# Mutating a minibinder against a PadR family regulator

The target is a PadR family transcriptional regulator from the Bacteroidota/Chlorobiota group.

Target sequence: MKETNLGEFQEVILLVILSQENRTYGAEIQRVLKEDLDRTISRGSLHTALTRLEQKGFITSEIGGATRERGGRRKKFFSVSNSGRASLIEAREIRERLWNKVPQVVLKGI

Starting binder: DPETEKDIEEAFDTFFDDVFEAINKTLFNIEDNPGLSEEEIEAKLEKLFEKLAKAFRDLERDLLRIFRRARRRRRRRRRNRNQ

Predicted complex (target, then binder):
């Protein structure tokens, strides 16, 4: 398995984090996936994906928000790193190059 | 009470985040290092269970704080209504 390549779901998670002002937490990611993309993911599967993205250096995390969030418990917030953004841009560019090679006539049957 | 329900939900969200983080980091560490001895793996699992125990204690503390806060709000609202 090539660990430098982004899978489709990894790309989606990175995009969700960026869409939440590049600072969000697990429950919000889960909610956005369900509400905006109609994708249900278990809490465990999401944390597995987030842990692997952090190991690859594509996201970073920090503990924050407790006093600003109604004095509740601290949450672990995730942000897409520079490396993660670079990987997203590269994946998009590769897809764009391939799409540019697809004749429009072939797509008409969709 | 909607505020209490939200507080409880957040406490459980934090608890599950702590639990899954501990489990995943431990299991990935073991998986990614196949040369670990049984003794090293056992030590890592022992530390995992300590982190899980802490997560349960933190949840208990959070729930107690939430119920104390809700009780104070109910008492304050009752005093204000009687005035």
């Amino acid at each position: 398995m090539k660990e430098t390549n982004l899978g489709e779901f990894q790309e989606v998670i990175l995009l969700v984090i960026l869409s939440q002002e590049n600072r969000t937490y697990g429950a919000e990611i889960q909610r956005v996936l369900k509400e905006d993309l109609d994708r249900t993911i278990s809490r465990g599967s999401l944390h597995t994906a987030l842990t692997r993205l952090e190991q690859k250096g594509f996201i970073t995390s920090e503990i924050g928000g407790a006093t600003r969030e109604r004095g509740g418990r601290r949450k672990k917030f995730f942000s897409v790193s520079n490396s993660g953004r670079a990987s997203l841009i590269e994946a998009r560019e590769i897809r764009e190059r391939l799409w540019n090679k697809v004749p429009q006539v072939v797509l008409k049957g969709i | 009470d909607p505020e209490t329900e939200k507080d409880i939900e957040e406490a459980f969200d934090t608890f599950f985040d702590d639990v899954f983080e501990a489990i995943n980091k431990t299991l990935f560490n073991i998986e990614d290092n196949p040369g670990l001895s049984e003794e090293e793996i056992e030590a890592k699992l022992e530390k995992l269970f300590e982190k899980l125990a802490k997560a349960f204690r933190d949840l208990e503390r959070d729930l107690l704080r939430i119920f104390r806060r809700a009780r104070r709000r109910r008492r304050r609202r009752r005093r204000n209504r009687n005035q």

Every verdict on binding comes from a predicted interface, so structures and outcomes alike are computed rather than measured.

## The binder's first helix

Are D to N at position 18 and F to V at position 28 deleterious to binding? Binder D18 forms a salt bridge with target R73, and F28 rests against target T48, T51, R52 and Q55.

No, the pair is predicted to be highly advantageous, and this design becomes the current lead. N18 hydrogen-bonds to the backbone of target R74, while V28 retains target T51 and R52. The binder shifts, bringing its D13 to target R31 and its D17 to target G26, perhaps because the smaller valine lets the helix settle differently.

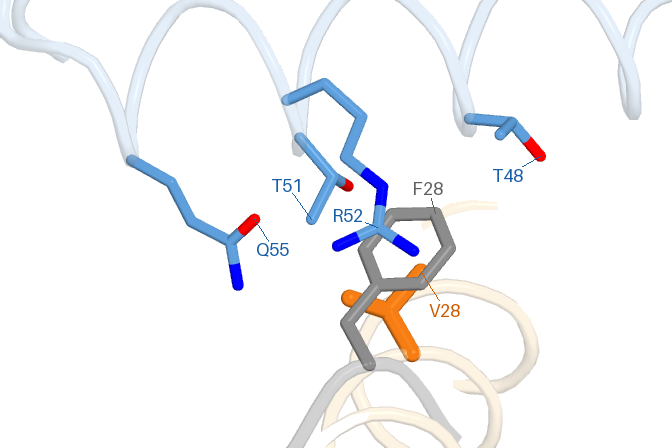
F to V at position 28 beside target T48, T51, R52 and Q55, with the old side chain gray, the new one orange and target residues blue. Dashes in these pictures mark polar contacts in a single prediction; the discussion ignores those that don't recur across predictions.

Does D to N at position 13 give better affinity than the current lead has? The aspartate touches target A27 and pairs with target R31 and R43.

No, predicted affinity is far poorer, and the binder cannot be placed reliably. Asparagine is similar in size, so the lost negative charge is the likely cause.

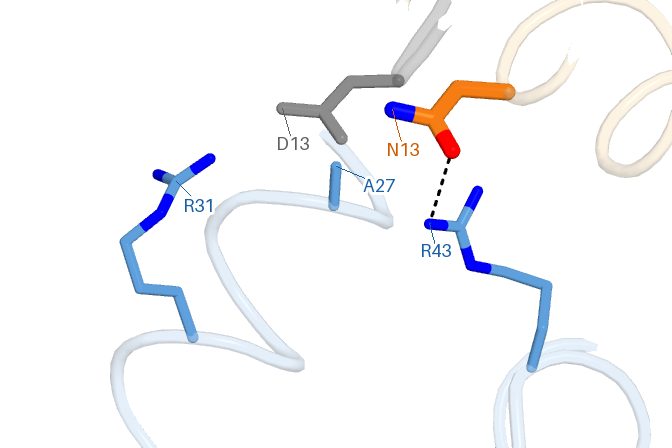
D to N at position 13, with target A27, R31 and R43.

Briefly, what does V back to F at position 28 do to binding? The valine lies against target T51 and R52.

It greatly impairs predicted binding and leaves the docking uncertain. This isolates position 28: with binder N18 present, the ring is probably too bulky.

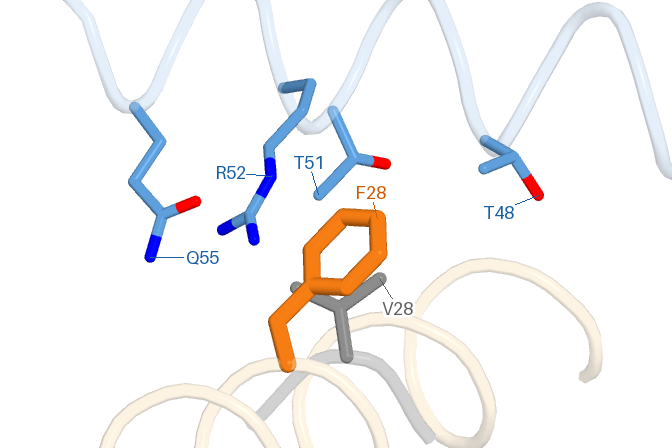
V to F at position 28, with target T48, T51, R52 and Q55.

Is N to I at position 18 deleterious, given that the asparagine bonds to the backbone of target R74?

Yes, severely so in the prediction, with no dependable complex. Isoleucine's side chain cannot make that hydrogen bond, which may explain the loss.

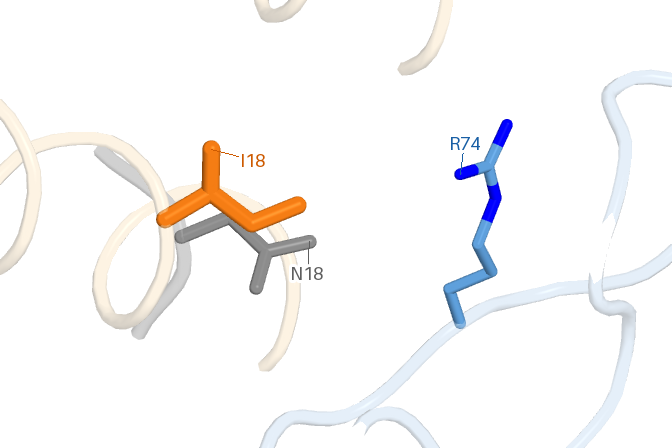
N to I at position 18, with target R74.

Do E to D at position 10 and T to F at position 14 raise affinity? Binder E10 has no consistent partner, while T14 leans on target K75.

No, modelled affinity falls sharply and no clear binding mode emerges. Phenylalanine may crowd the target's loop, but this trial cannot separate the mutations.

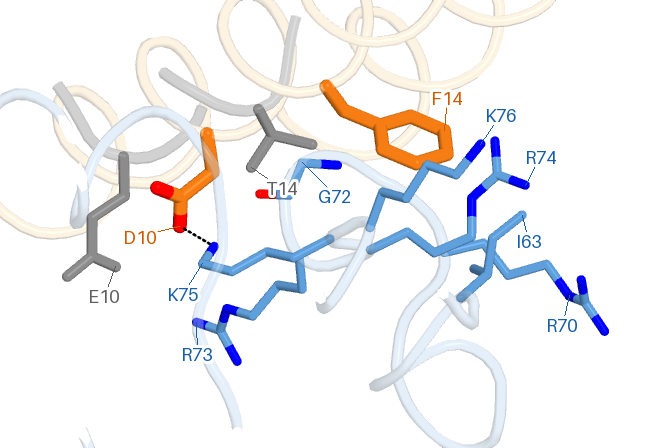
T to F at position 14 and E to D at position 10, with target I63, R70 and G72 through K76.

What does E to K at position 10, where the glutamate holds no lasting contact, do to binding?

It badly impairs predicted binding, and placement becomes unreliable. No lost contact explains this, though lysine might be repelled by the target's arginine-rich loop.

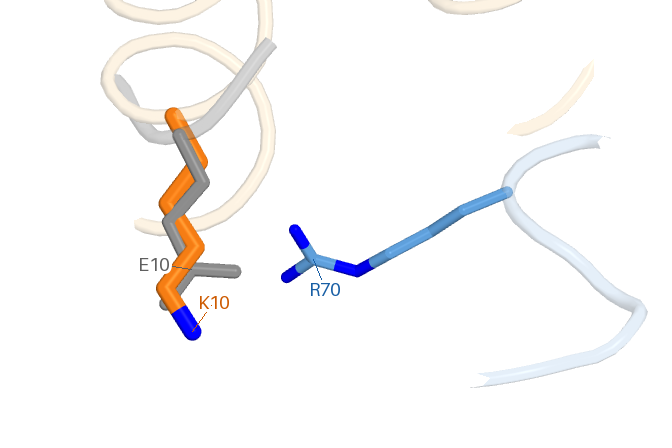
E to K at position 10, overlaid on the earlier pose, with target R70.

## Charged and aromatic contacts on both helices

Are D to E at position 58 and D to Y at position 62 deleterious? On the binder's second helix, D58 touches target R74 and D62 forms a salt bridge with it.

Yes, they are predicted to be very deleterious, with no trustworthy arrangement. Losing the charge pair could be responsible, as could the added bulk at either site.

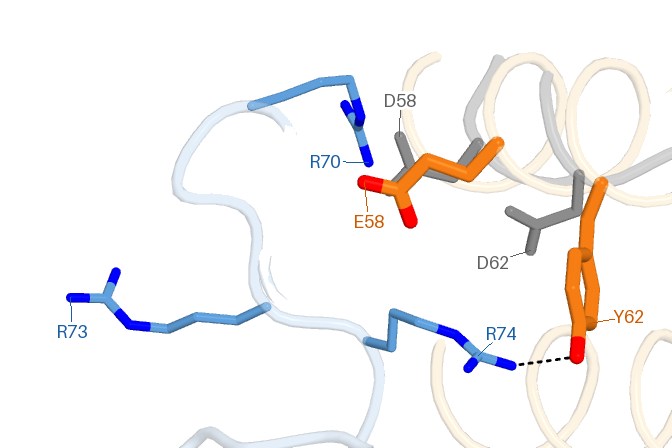
D to Y at position 62 and D to E at position 58, with target R70, R73 and R74.

Do E to D at position 31 and D to N at position 32 improve affinity? Both original acids pair with target R52, and D32 also hydrogen-bonds to target Q55.

No, computed affinity is much poorer and the binder's position is unresolved. Shortening one acid while neutralizing the other plausibly loosens their hold on the arginine.

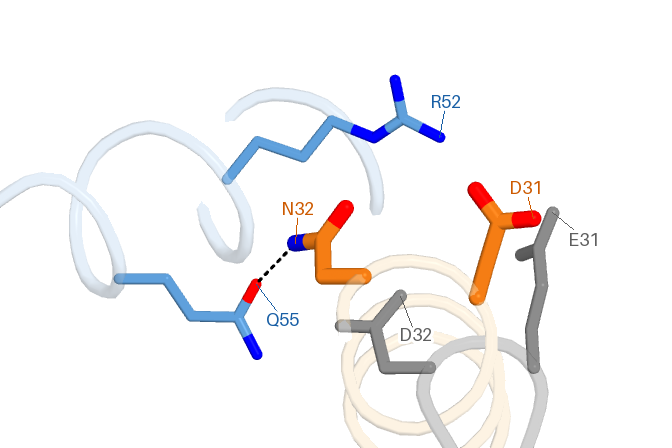
D to N at position 32 and E to D at position 31, with target R52 and Q55.

In short, how do F to E at position 16 and D to S at position 32 affect binding? Binder F16 grazes target R43, and D32 engages target R52 and Q55.

They strongly impair modelled binding, leaving no credible fit. Serine gives up the salt bridge and glutamate might disturb the binder's own packing, so either could contribute.

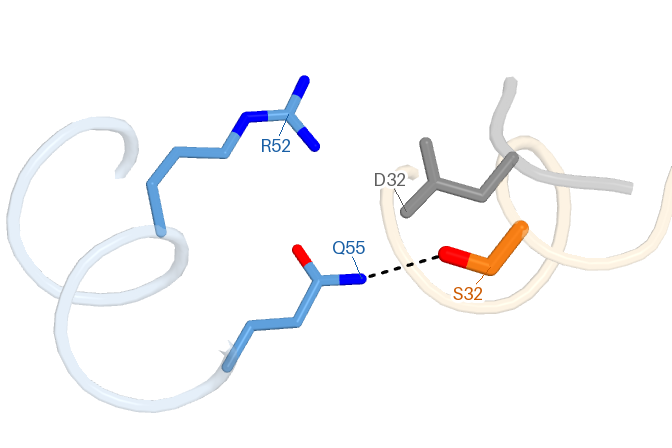
D to S at position 32, with target R52 and Q55.

Are E to M at position 31 and R to K at position 69 deleterious? Binder E31 pairs with target R52, and binder R69 brushes target E69.

Yes, predicted binding is weaker, though it does not collapse. M31 only skims target R52, and binder K69 has no regular partner. The missing salt bridge seems the likelier cause, but it is not tested alone.

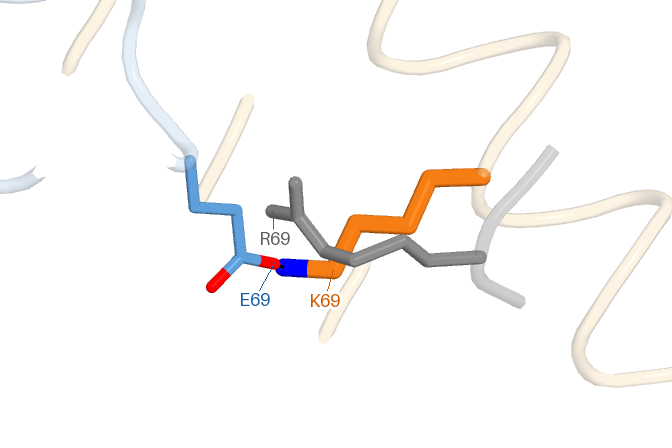
R to K at position 69, with target E69.

Do F to W at position 20 and R to F at position 65 give better affinity? Binder F20 covers target R43, G44 and H47, while R65 lies against target R70, near the like charge of target R74.

No, expected affinity is far lower, without a convincing pose. Tryptophan may be too large for the phenylalanine's site, although position 65 could share the blame.

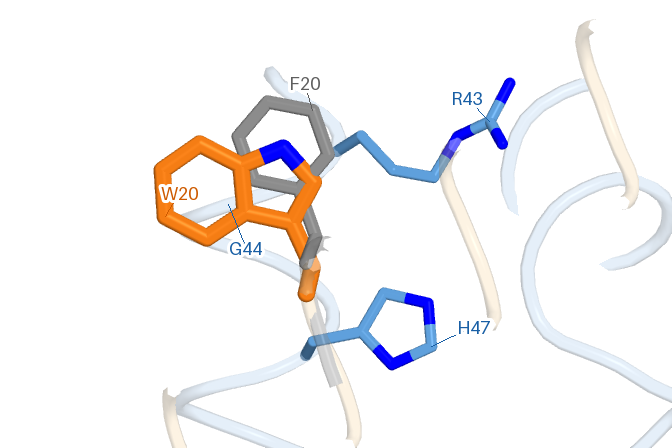
F to W at position 20, with target R43, G44 and H47.

What do E to L at position 21 and R to L at position 65 do to binding? Binder E21 makes a salt bridge with target K76, and R65 touches target R70.

They greatly impair predicted binding, and the docking is unsettled. Leucine cannot balance the lysine's charge, a plausible cause that this pair does not isolate.

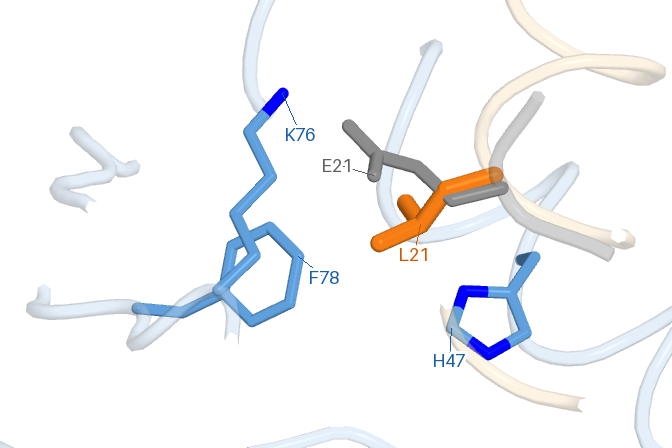
E to L at position 21, with target H47, K76 and F78.

## Around the middle of the first helix

Is K to T at position 25 deleterious? The lysine pairs with target E54 but also sits near the positive target K76.

Yes, the predicted loss is large, with no reliable placement. The salt bridge may outweigh the repulsion, or the branched threonine may weaken the helix.

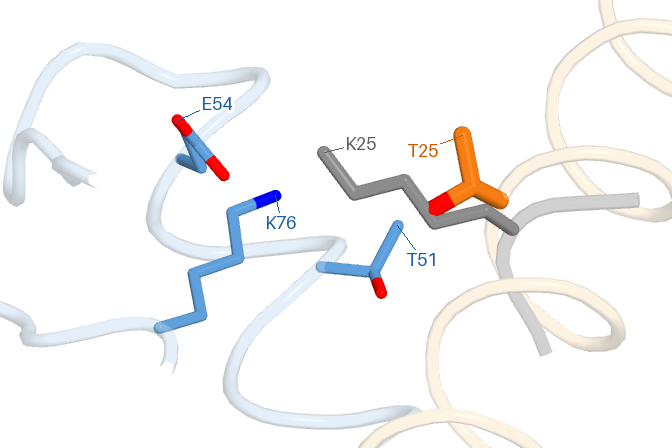
K to T at position 25, with target T51, E54 and K76.

Do D to G at position 17 and D to E at position 62 raise affinity? Binder D17 hydrogen-bonds to target H47 and the backbone of target G26 and A27, and pairs with target R43. Binder D62 pairs with target R74.

No, computed affinity is far poorer and the complex is ill defined. Glycine removes a whole polar network and favors helices poorly, making it the stronger suspect of the two.

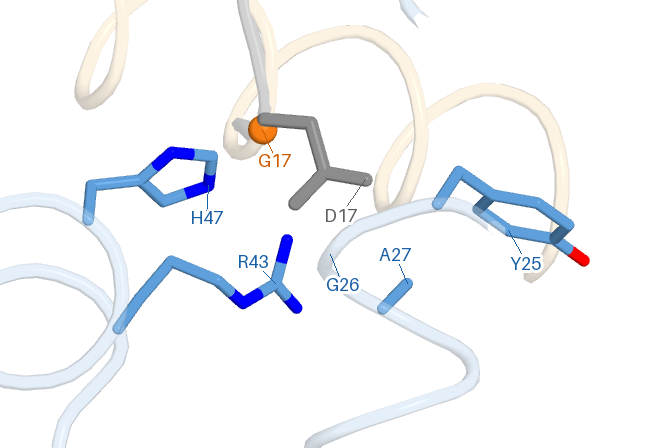
D to G at position 17, overlaid on the earlier pose, with target Y25, G26, A27, R43 and H47.

Briefly, how do N to K at position 18 and D to N at position 62 affect binding? Binder N18 holds the backbone of target R74, and D62 its charged side chain.

They severely impair predicted binding, with no clear docking. Both make the binder more positive beside a basic loop, which probably suits it poorly.

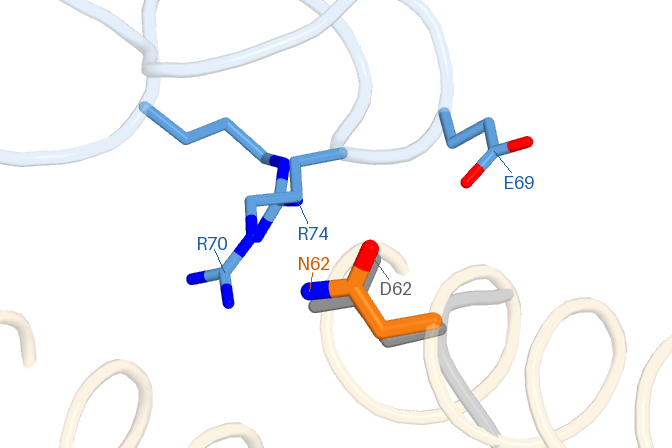
D to N at position 62, overlaid on the earlier pose, with target E69, R70 and R74.

Is N to A at position 24 deleterious? The asparagine sits against target H47 and T48, hydrogen-bonding to the latter.

No, it is predicted to be highly advantageous, and A24 joins N18 and V28 in the current lead. It touches only target H47, and the binder loses its D13 salt bridge to target R43 and its T14 contact with target K75. These contacts do not explain the gain, but alanine may fit more easily or stabilize the helix.

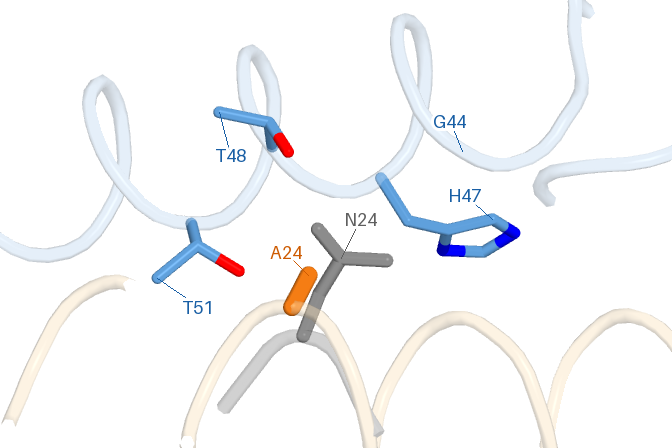
N to A at position 24, with target G44, H47, T48 and T51.

## The rim of the interface

Do F to Y at position 16 and R to L at position 65 give better affinity than the current lead has? Binder F16 grazes target R43, and R65 now pairs with target E69.

No, predicted affinity is about equal, and neither is kept. Y16 rests more fully on target R43, while L65 brushes target E69, R70 and G71. The changes may offset each other or simply matter little.

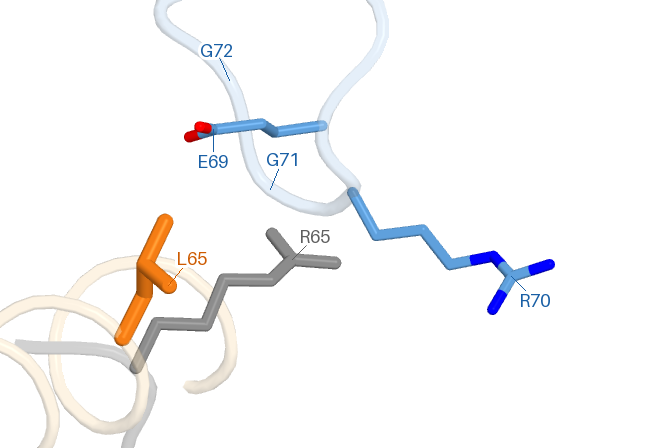
R to L at position 65, with target E69, R70, G71 and G72.

What does E to Q at position 9 do to binding, when the glutamate only just reaches target R31?

It has essentially no predicted effect and is not retained. Glutamine keeps the faint contact, and binder T14 regains target K75, so the charge here seems dispensable.

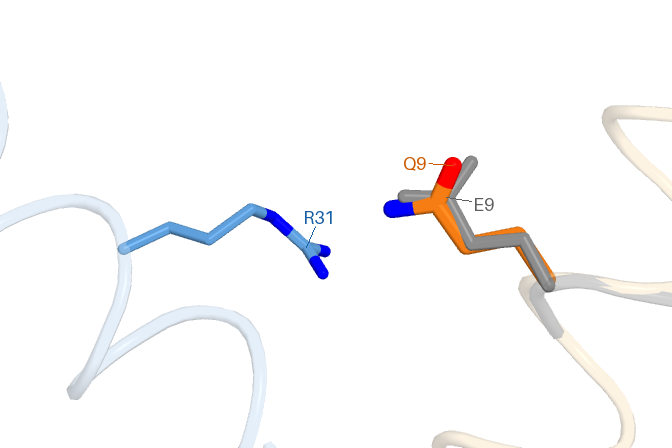
E to Q at position 9, with target R31.

Is E to D at position 10 deleterious by itself? The glutamate still lacks a stable partner.

No, it is predicted to be neutral, and the current lead stands. D10 touches target R70 and pairs with target R73 and K75. Binder D13 regains target R43, and T14 hydrogen-bonds to target K75. The extra contacts bring no benefit, possibly because water competes for these polar groups.

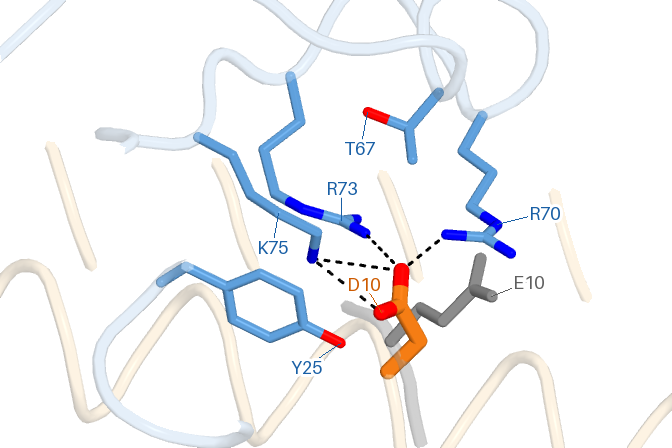
E to D at position 10, with target Y25, T67, R70, R73 and K75.

## The whole interface

The best design overall carries D to N at position 18, N to A at position 24 and F to V at position 28. It is predicted to bind far better than the starting design, with a confidently modelled interface.

Final binder: DPETEKDIEEAFDTFFDNVFEAIAKTLVNIEDNPGLSEEEIEAKLEKLFEKLAKAFRDLERDLLRIFRRARRRRRRRRRNRNQ

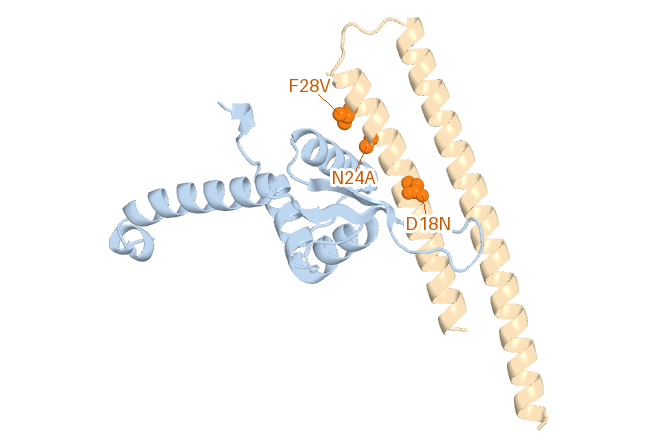
The final complex, with the target pale blue, the binder pale orange and side chains that differ from the start as orange spheres.

What does this target want from a binder?

The predictions favor a helix that offers acids to a largely basic surface: position 13 to target R31, 21 to target K76, and 31 and 32 to target R52. An aspartate at 17 bonds to target H47 and the backbone of target G26 and A27. Among these acids, they favor phenylalanine at 20, a small alanine at 24 and a compact valine at 28, with asparagine kept at 18 and lysine at 25.

They disfavor neutralizing position 13, lysine at 10, isoleucine at 18, threonine at 25 and phenylalanine at 28. Removing other interface acids or enlarging positions 14 and 20 also looks risky, though that evidence comes from paired mutations. Extra salt bridges at the rim need not improve predicted binding.